Engineer: This site on the acyl-coenzyme A thioesterase THEM4 mixes aromatic side chains with acids and arginines, spread over strands and loops. How does a nanobody cover the greasy parts while accommodating the charges?

The target sequence: MRQSNNRCFGCGDANPIGLHMQFQQDGDFLCSEVVVGSEYEGYQGVVHGGIVSTLLDEIMANHLYALGYTVMTAELQVRFIHPVPAGETIRLSSRIRTINRHNLYEAEAWATLPDGRVAARGQAKMLPLK

The starting nanobody: QVQLQESGGGTVQPGGSLKLSCSAAPELFSRAKGMGWFRQAPGQEREFVAGISLTTGSTYYADSVKGRFTISRDNAMNAVYLQMNSVKAEDTAVYYCAAELHFVGLDEEEFYDYWGQGTQVTVSS

Structure prediction before any mutation:
């Protein structure tokens, strides 16, 4: 999938401190498997909640980008359910919820641990770039 | 057409064991990425019990059943099973099998696309 910006913190492959997310389509979902290293910890051994939030925001935005929409996040809501261990592979999944007639885009996302439980979920309202 | 069919429900004494089976249509089983068991007691919301990824074999259990229940699969029979050991009165419920075509996670009912009709488990002395 083509990157919107190769220096993006989330998915840019030229960003030396980036998360380097790569995306695959799976039916109505966009998915990404990512390992977040210890350099992005909050508490010892646990990925910082802000980094988890970035992962959720990024997959939702890239989902819309893959559909041909260039957007900015206007609202992001994140529910943290379980700690995300640093160094473990986590699965990010996104689904588009609605596209309103006024170009308001709504999406949801999940961060899923290797055992299959959801550690965090996000919802976003996004607006087109002008 | 029936896509998922639960069986093996019934009455069991506290501390006893019971094995539930979920038979999936072959086409559904070949496409599913995960399968799970949920339960609903009278007057309560349906809750997750156990799940298994059909691509990796990873399993996950609700805390209330961890150590007592085991989910497993049989690819030759297009089936998953729930072995219920050391059952308690609070395990009384209708048990539902479910399958998901696109793996998001195991533990939320909104991830599952197909549902069985349920089988009653009653724990009573």
């Amino acid at each position: 999938m083509r990157q919107s910006n190769n220096r993006c913190f989330g998915c840019g492959d030229a960003n030396p401190i980036g998360l380097h997310m790569q995306f695959q389509q799976d039916g109505d979902f966009l998915c990404s498997e990512v390992v977040v290293g210890s350099e992005y910890e909050g508490y010892q051994g646990v990925v910082h909640g802000g980094i988890v939030s970035t992962l959720l925001d990024e997959i939702m935005a890239n989902h819309l980008y893959a559909l041909g929409y260039t957007v900015m996040t206007a609202e992001l809501q994140v529910r943290f359910i379980h700690p995300v261990p640093a160094g473990e592979t986590i699965r990010l999944s996104s689904r588009i919820r609605t596209i309103n007639r006024h170009n308001l885009y709504e999406a949801e996302a999940w961060a899923t641990l290797p055992d299959g439980r959801v550690a965090a979920r996000g919802q976003a309202k996004m607006l087109p770039l002008k | 057409q029936v896509q998922l069919q639960e069986s093996g429900g019934g009455t069991v004494q506290p501390g006893g064991s019971l094995k539930l089976s979920c038979s999936a249509a072959p086409e559904l089983f070949s496409r599913a990425k995960g399968m799970g068991w949920f339960r609903q007691a009278p007057g309560q919301e349906r809750e997750f019990v156990a799940g298994i990824s059909l691509t990796t074999g990873s399993t996950y259990y609700a805390d209330s059943v961890k150590g007592r229940f085991t989910i497993s699969r049989d690819n030759a029979m297009n089936a998953v099973y729930l072995q219920m050991n050391s059952v308690k009165a609070e395990d009384t419920a209708v048990y539902y099998c479910a399958a998901e075509l696109h793996f998001v996670g195991l533990d939320e009912e909104e991830f599952y696309d197909y549902w069985g009709q349920g089988t009653q488990v009653t724990v009573s002395s």

Analyst: The structures and binding effects here are all model predictions, not experimental findings. Numbering runs sequentially along each chain, without an antibody scheme. The binder begins by leaning mainly on CDR3, which reaches target D26, F29, W110 and the loop around G116. Each mutant is compared with the reference, the best design so far.

Engineer: Is H102Y with F111V, both in CDR3, favourable or unfavourable for binding?

Analyst: Predicted unfavourable, so the reference stays. Binder H102 hydrogen-bonds to target D26, and binder F111 lies against target W110 and V118. The mutant has no reliable pose, and either loss could be responsible.

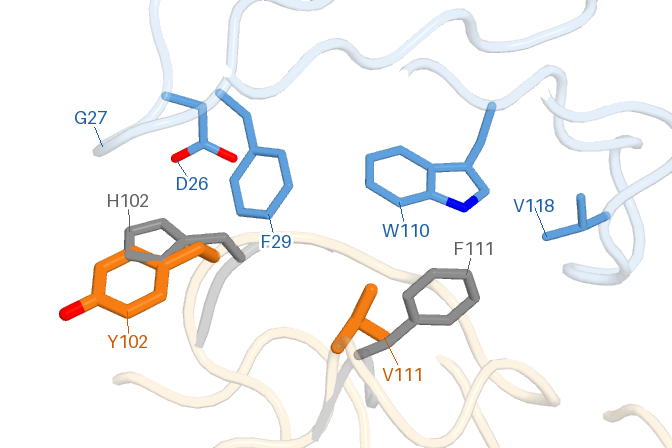
H102Y and F111V overlaid on the reference pose near target D26, F29 and W110, with old side chains gray, new ones orange and target residues blue. Dashes in these pictures mark polar contacts in a single prediction; some don't hold up in repeat predictions, and the text doesn't count them.

Engineer: Assume V104M and E110K are introduced in CDR3. Is binding predicted to drop?

Analyst: No, it's predicted to rise, and both are kept. Methionine retains the backbone hydrogen bond to target T112, leaving target W110 and reaching D26 and C31. Binder E110 pairs with target R121; lysine instead pairs with target E108, lies on W110 and bonds to R95 through a backbone group. That combination of charge and packing looks useful, but neither substitution is isolated.

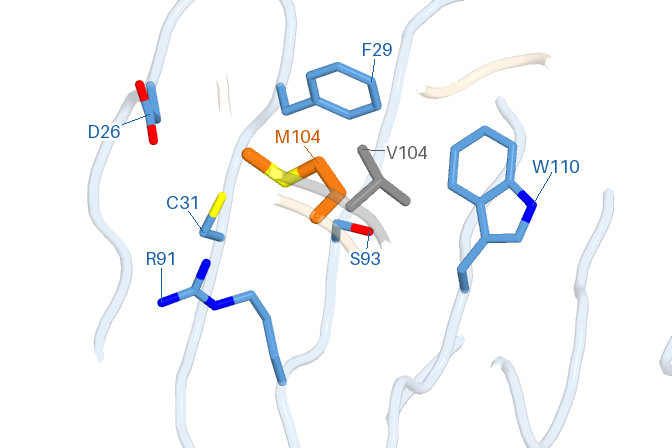
V104M among target D26, F29, C31, S93 and W110.

Engineer: Before I order T59I with F103Y, do they hurt binding?

Analyst: No, they're predicted to help, and both carry forward. Binder position 59 in CDR2 has no steady contact either way, and 103 in CDR3 keeps its backbone hydrogen bond to target R91. The contacts don't explain the gain.

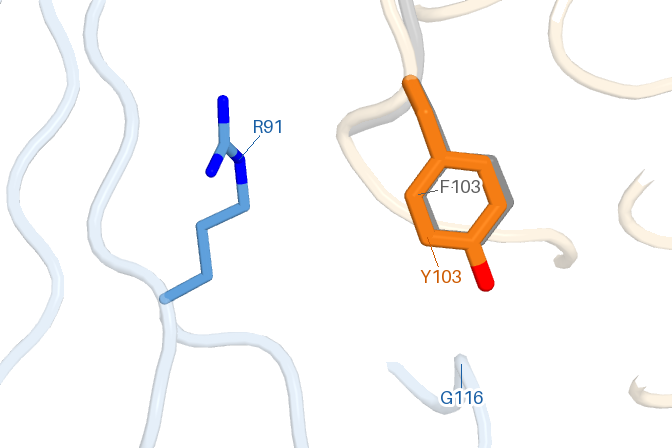
F103Y beside target R91 and G116.

Engineer: Does F111V alone make this a better binder?

Analyst: No, a far worse one in the model. In this reference the phenylalanine spans target F29, W110 and V118, and with valine no dependable pose emerges. The smaller side chain presumably leaves this hydrophobic patch underfilled, at least with these loop neighbours.

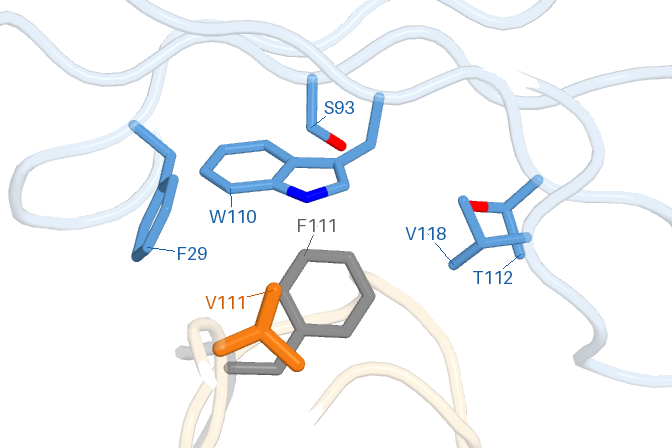
F111V near target F29, W110 and V118.

Engineer: Is G105Y in CDR3 favourable or unfavourable?

Analyst: Strongly unfavourable, by prediction. The glycine only grazes target T112 and G116, and the tyrosine mutant cannot be placed with confidence. There may be no room for a ring, or the loop may need glycine's backbone freedom.

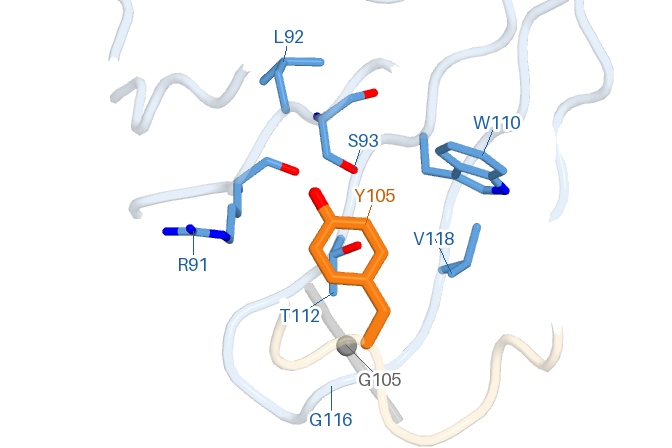
G105Y overlaid on the reference pose near target T112, G116 and V118.

Engineer: Suppose M104Y, G105Y, D107M and E108L go into CDR3 together. Does predicted binding drop?

Analyst: Yes, sharply, and the pose becomes uncertain. Binder D107 normally bonds to the backbone of target V118, and binder E108 forms a salt bridge with target R121. Hydrophobic side chains can do neither, though G105Y might account for the loss by itself.

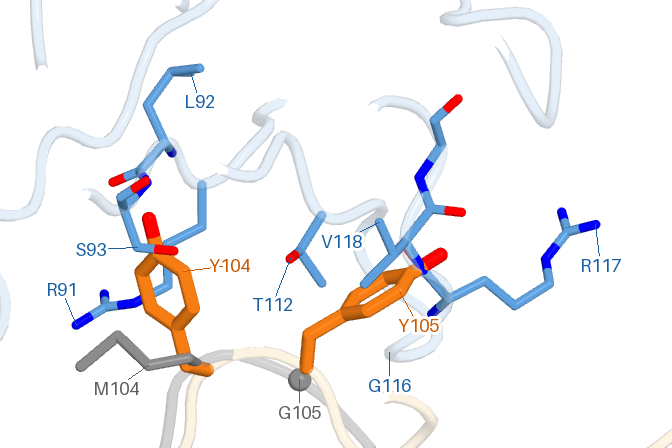
M104Y and G105Y overlaid on the reference pose near target S93, T112 and G116.

Engineer: Would ordering Y60H with E108K cost me binding?

Analyst: Yes, predicted binding suffers badly. Binder Y60 in CDR2 rests on target R117, while binder E108 touches target W110 and pairs with R121. Lysine would face that arginine with a like charge, a plausible culprit, but there is no trustworthy pose and two things change.

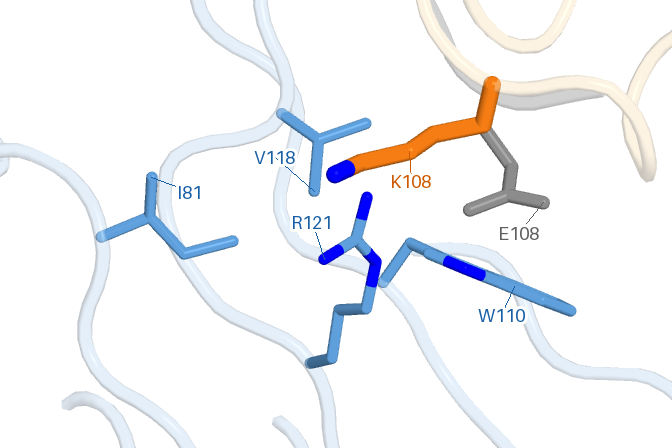
E108K overlaid on the reference pose near target W110, V118 and R121.

Engineer: Do G105H and D107Y improve the binder?

Analyst: No, it's predicted to be much worse, again without a settled pose. Another ring replaces the binder's glycine, and the aspartate that bonds to target V118 is gone. Crowding beside the target's loop is a reasonable guess.

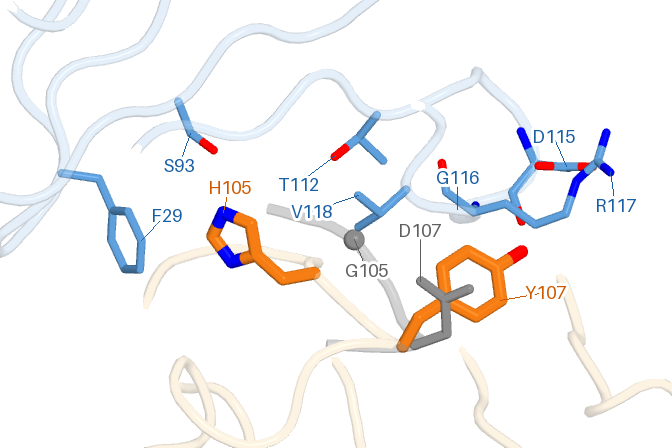
G105H and D107Y overlaid on the reference pose near target G116, R117 and V118.

Engineer: Take F29Y in the binder's CDR1, S58V in CDR2, M104V and F111V. Favourable or unfavourable?

Analyst: Predicted favourable, and this becomes the reference. Binder position 29 stays out of steady contact, but V58 newly touches target D115. Restored binder V104 returns to target W110, and binder V111 keeps only W110 of the phenylalanine's partners. So F111V depends on its context; perhaps valine at 104 covers the patch differently, though any of its companions could be compensating.

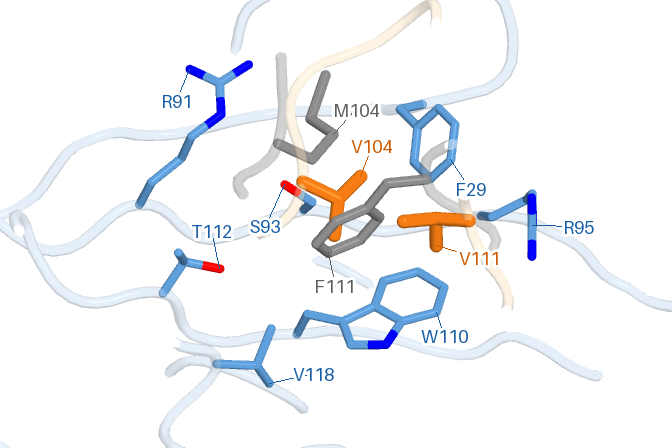
M104V and F111V near target F29, S93 and W110.

Engineer: If S53N, T55K and V58S enter CDR2 along with K110E, is binding expected to fall?

Analyst: Yes, steeply. Binder positions 53 and 55 make no lasting contact, and S58 lets go of target D115. Binder E110 regains target R121 but no longer lies on W110, and sits close to target E108, acid against acid. That repulsion may contribute, and a new salt bridge from binder K33 to target D26 doesn't rescue the mutant.

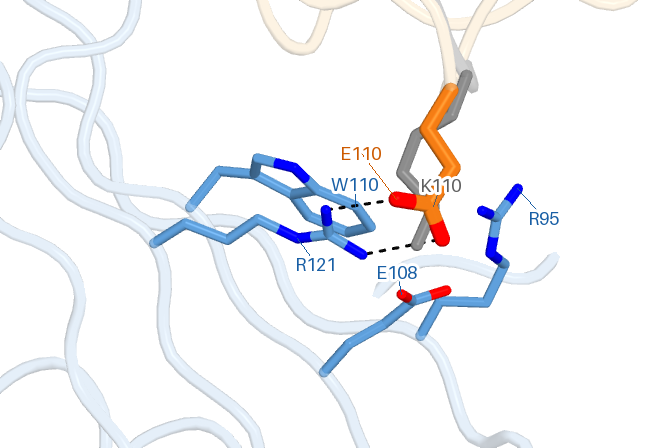
K110E among target R95, E108, W110 and R121.

Engineer: Before V104Y goes on the order sheet, does it hurt?

Analyst: Yes, heavily, according to the model. Tyrosine keeps target F29, S93 and the T112 backbone bond, but loses W110. Binder E108 and K110 also come off that tryptophan, with K110 now near the like charge of target R121. I infer that a rigid ring here displaces the neighbouring stretch of CDR3.

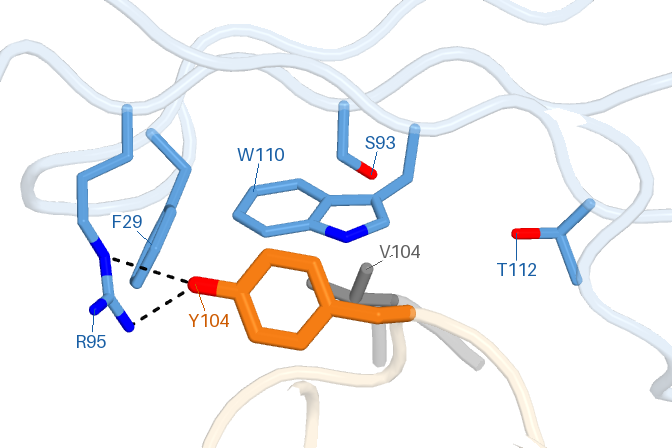
V104Y near target F29, S93, W110 and T112.

Engineer: Does S53N by itself make a better binder?

Analyst: Yes, it's predicted to, and it stays in. Neither serine nor asparagine at this CDR2 position holds a target contact, so the interface offers no explanation. Its earlier appearance in a losing mutant evidently says little about its own effect.

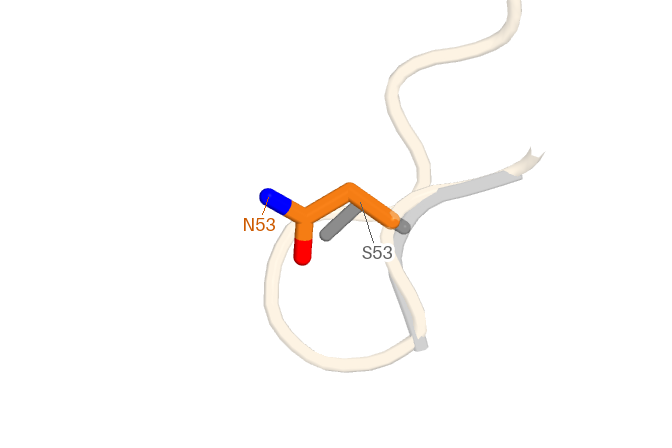
S53N, with no target residue close enough to be drawn.

Engineer: How about Y60S with E100Q in CDR3: favourable or unfavourable?

Analyst: Favourable in the prediction, and both join the reference. Serine gives up the tyrosine's packing on target R117 and just brushes it and D115. Binder position 100 has no steady contact before or after. Binder E108 gains a hydrogen bond to target W110, which may help, but I can't assign it to either substitution.

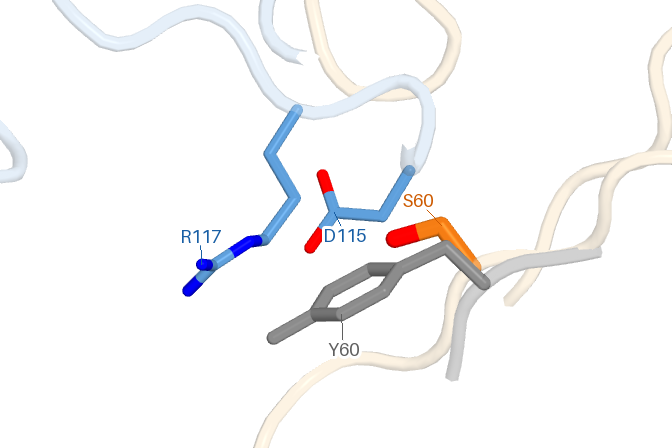
Y60S beside target D115 and R117.

Engineer: Assume V58A, I59L, Y103S and V111M. Does predicted binding drop?

Analyst: Yes, a long way. Alanine loses target D115, leucine changes little, and serine loses both the packing and the backbone bond at target R91. Methionine adds target R95 to F29 and W110, yet binder H102 comes away from target D26. Weakening that end of CDR3 probably outweighs the added contact.

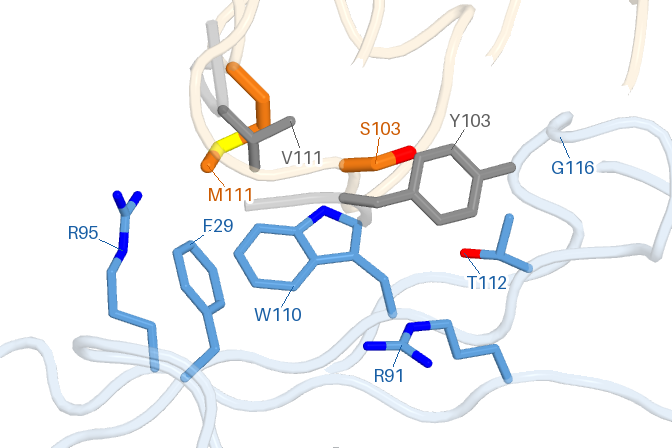
V111M and Y103S near target F29, R91, R95 and W110.

Engineer: If I order D107Y with K110Y, does binding suffer?

Analyst: Yes, severely, the model says. Binder Y107 trades the bond to target V118's backbone for one to R117 and adds packing on G116. Binder Y110 lies on target W110 and R121 but cannot form the salt bridge with target E108. New aromatic contacts seem a poor exchange for these charged side chains.

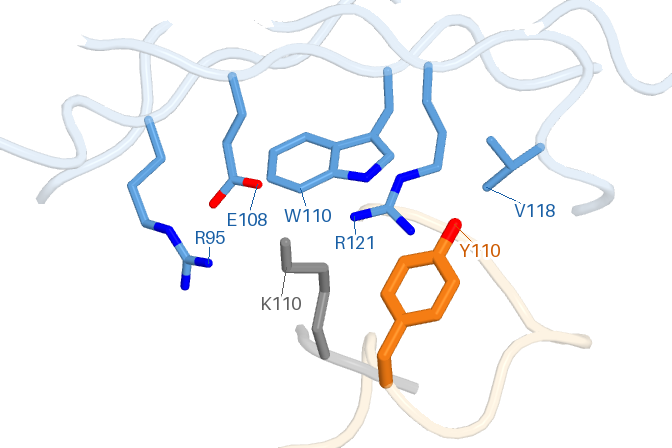
K110Y among target E108, W110 and R121.

Engineer: Do I59V, S60P, Y103K and G105A give a better binder?

Analyst: No, a worse one by prediction, so the reference stands. Binder V59 drifts from target D115, P60 rests on target R117, and A105 makes the same faint contacts as glycine. Binder K103 gains a salt bridge with target E33 but sits by positively charged R91. Binder E108 also loses its hydrogen bond to target W110, and K110 its packing there, so the cause is unclear.

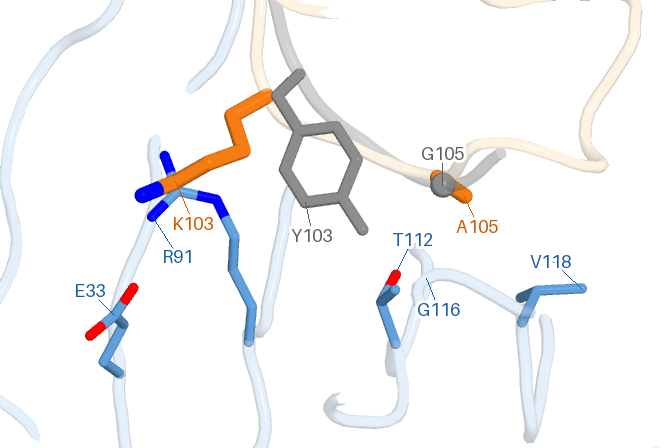
Y103K and G105A near target E33, R91, T112 and G116.

Engineer: Is H102V with V104F favourable or unfavourable?

Analyst: Predicted to be very unfavourable. Valine keeps target F29 but cannot make histidine's hydrogen bond to D26. Phenylalanine retains the old valine's contacts, yet binder E108 leaves target W110 and binder K110 approaches target R121. That echoes V104Y and again suggests displacement by a ring, although H102V may share the blame.

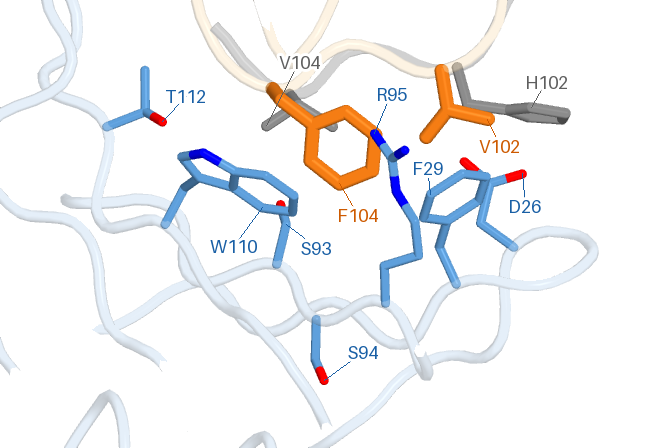
V104F and H102V near target D26, F29, S93 and W110.

Engineer: Which design comes out on top, and what does this target want?

Analyst: The reference established by Y60S and E100Q, which also carries F29Y, S53N, S58V, T59I, F103Y, E110K and F111V. It is predicted to bind far better than the start, with a confidently modelled interface.

Its sequence: QVQLQESGGGTVQPGGSLKLSCSAAPELYSRAKGMGWFRQAPGQEREFVAGINLTTGVISYADSVKGRFTISRDNAMNAVYLQMNSVKAEDTAVYYCAAQLHYVGLDEEKVYDYWGQGTQVTVSS

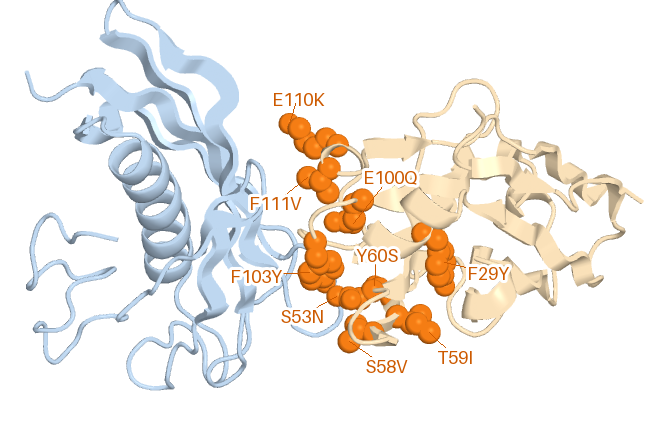
The final complex, with the target pale blue, the binder pale orange and side chains that differ from the start as orange spheres.

Analyst: The predictions favour a CDR3 that covers target F29 and W110 with modest hydrophobic side chains: valine at binder 104, and valine at 111 only in a suitable context. Around that patch they favour binder H102 bonding to target D26, an aromatic at binder 103 beside target R91, and backbone bonds from binder 103, 104 and 106 to target R91, T112 and G116. Binder D107 should reach target V118's backbone, binder E108 should pair with target R121, and binder K110 with target E108. In CDR2, V58 adds packing on target D115.

They disfavour rings at binder 104 and 105, where valine and glycine fare well. They also argue against removing the polar side chains at binder 102, 107, 108 and 110 or placing like charges together, though that evidence comes from combined substitutions.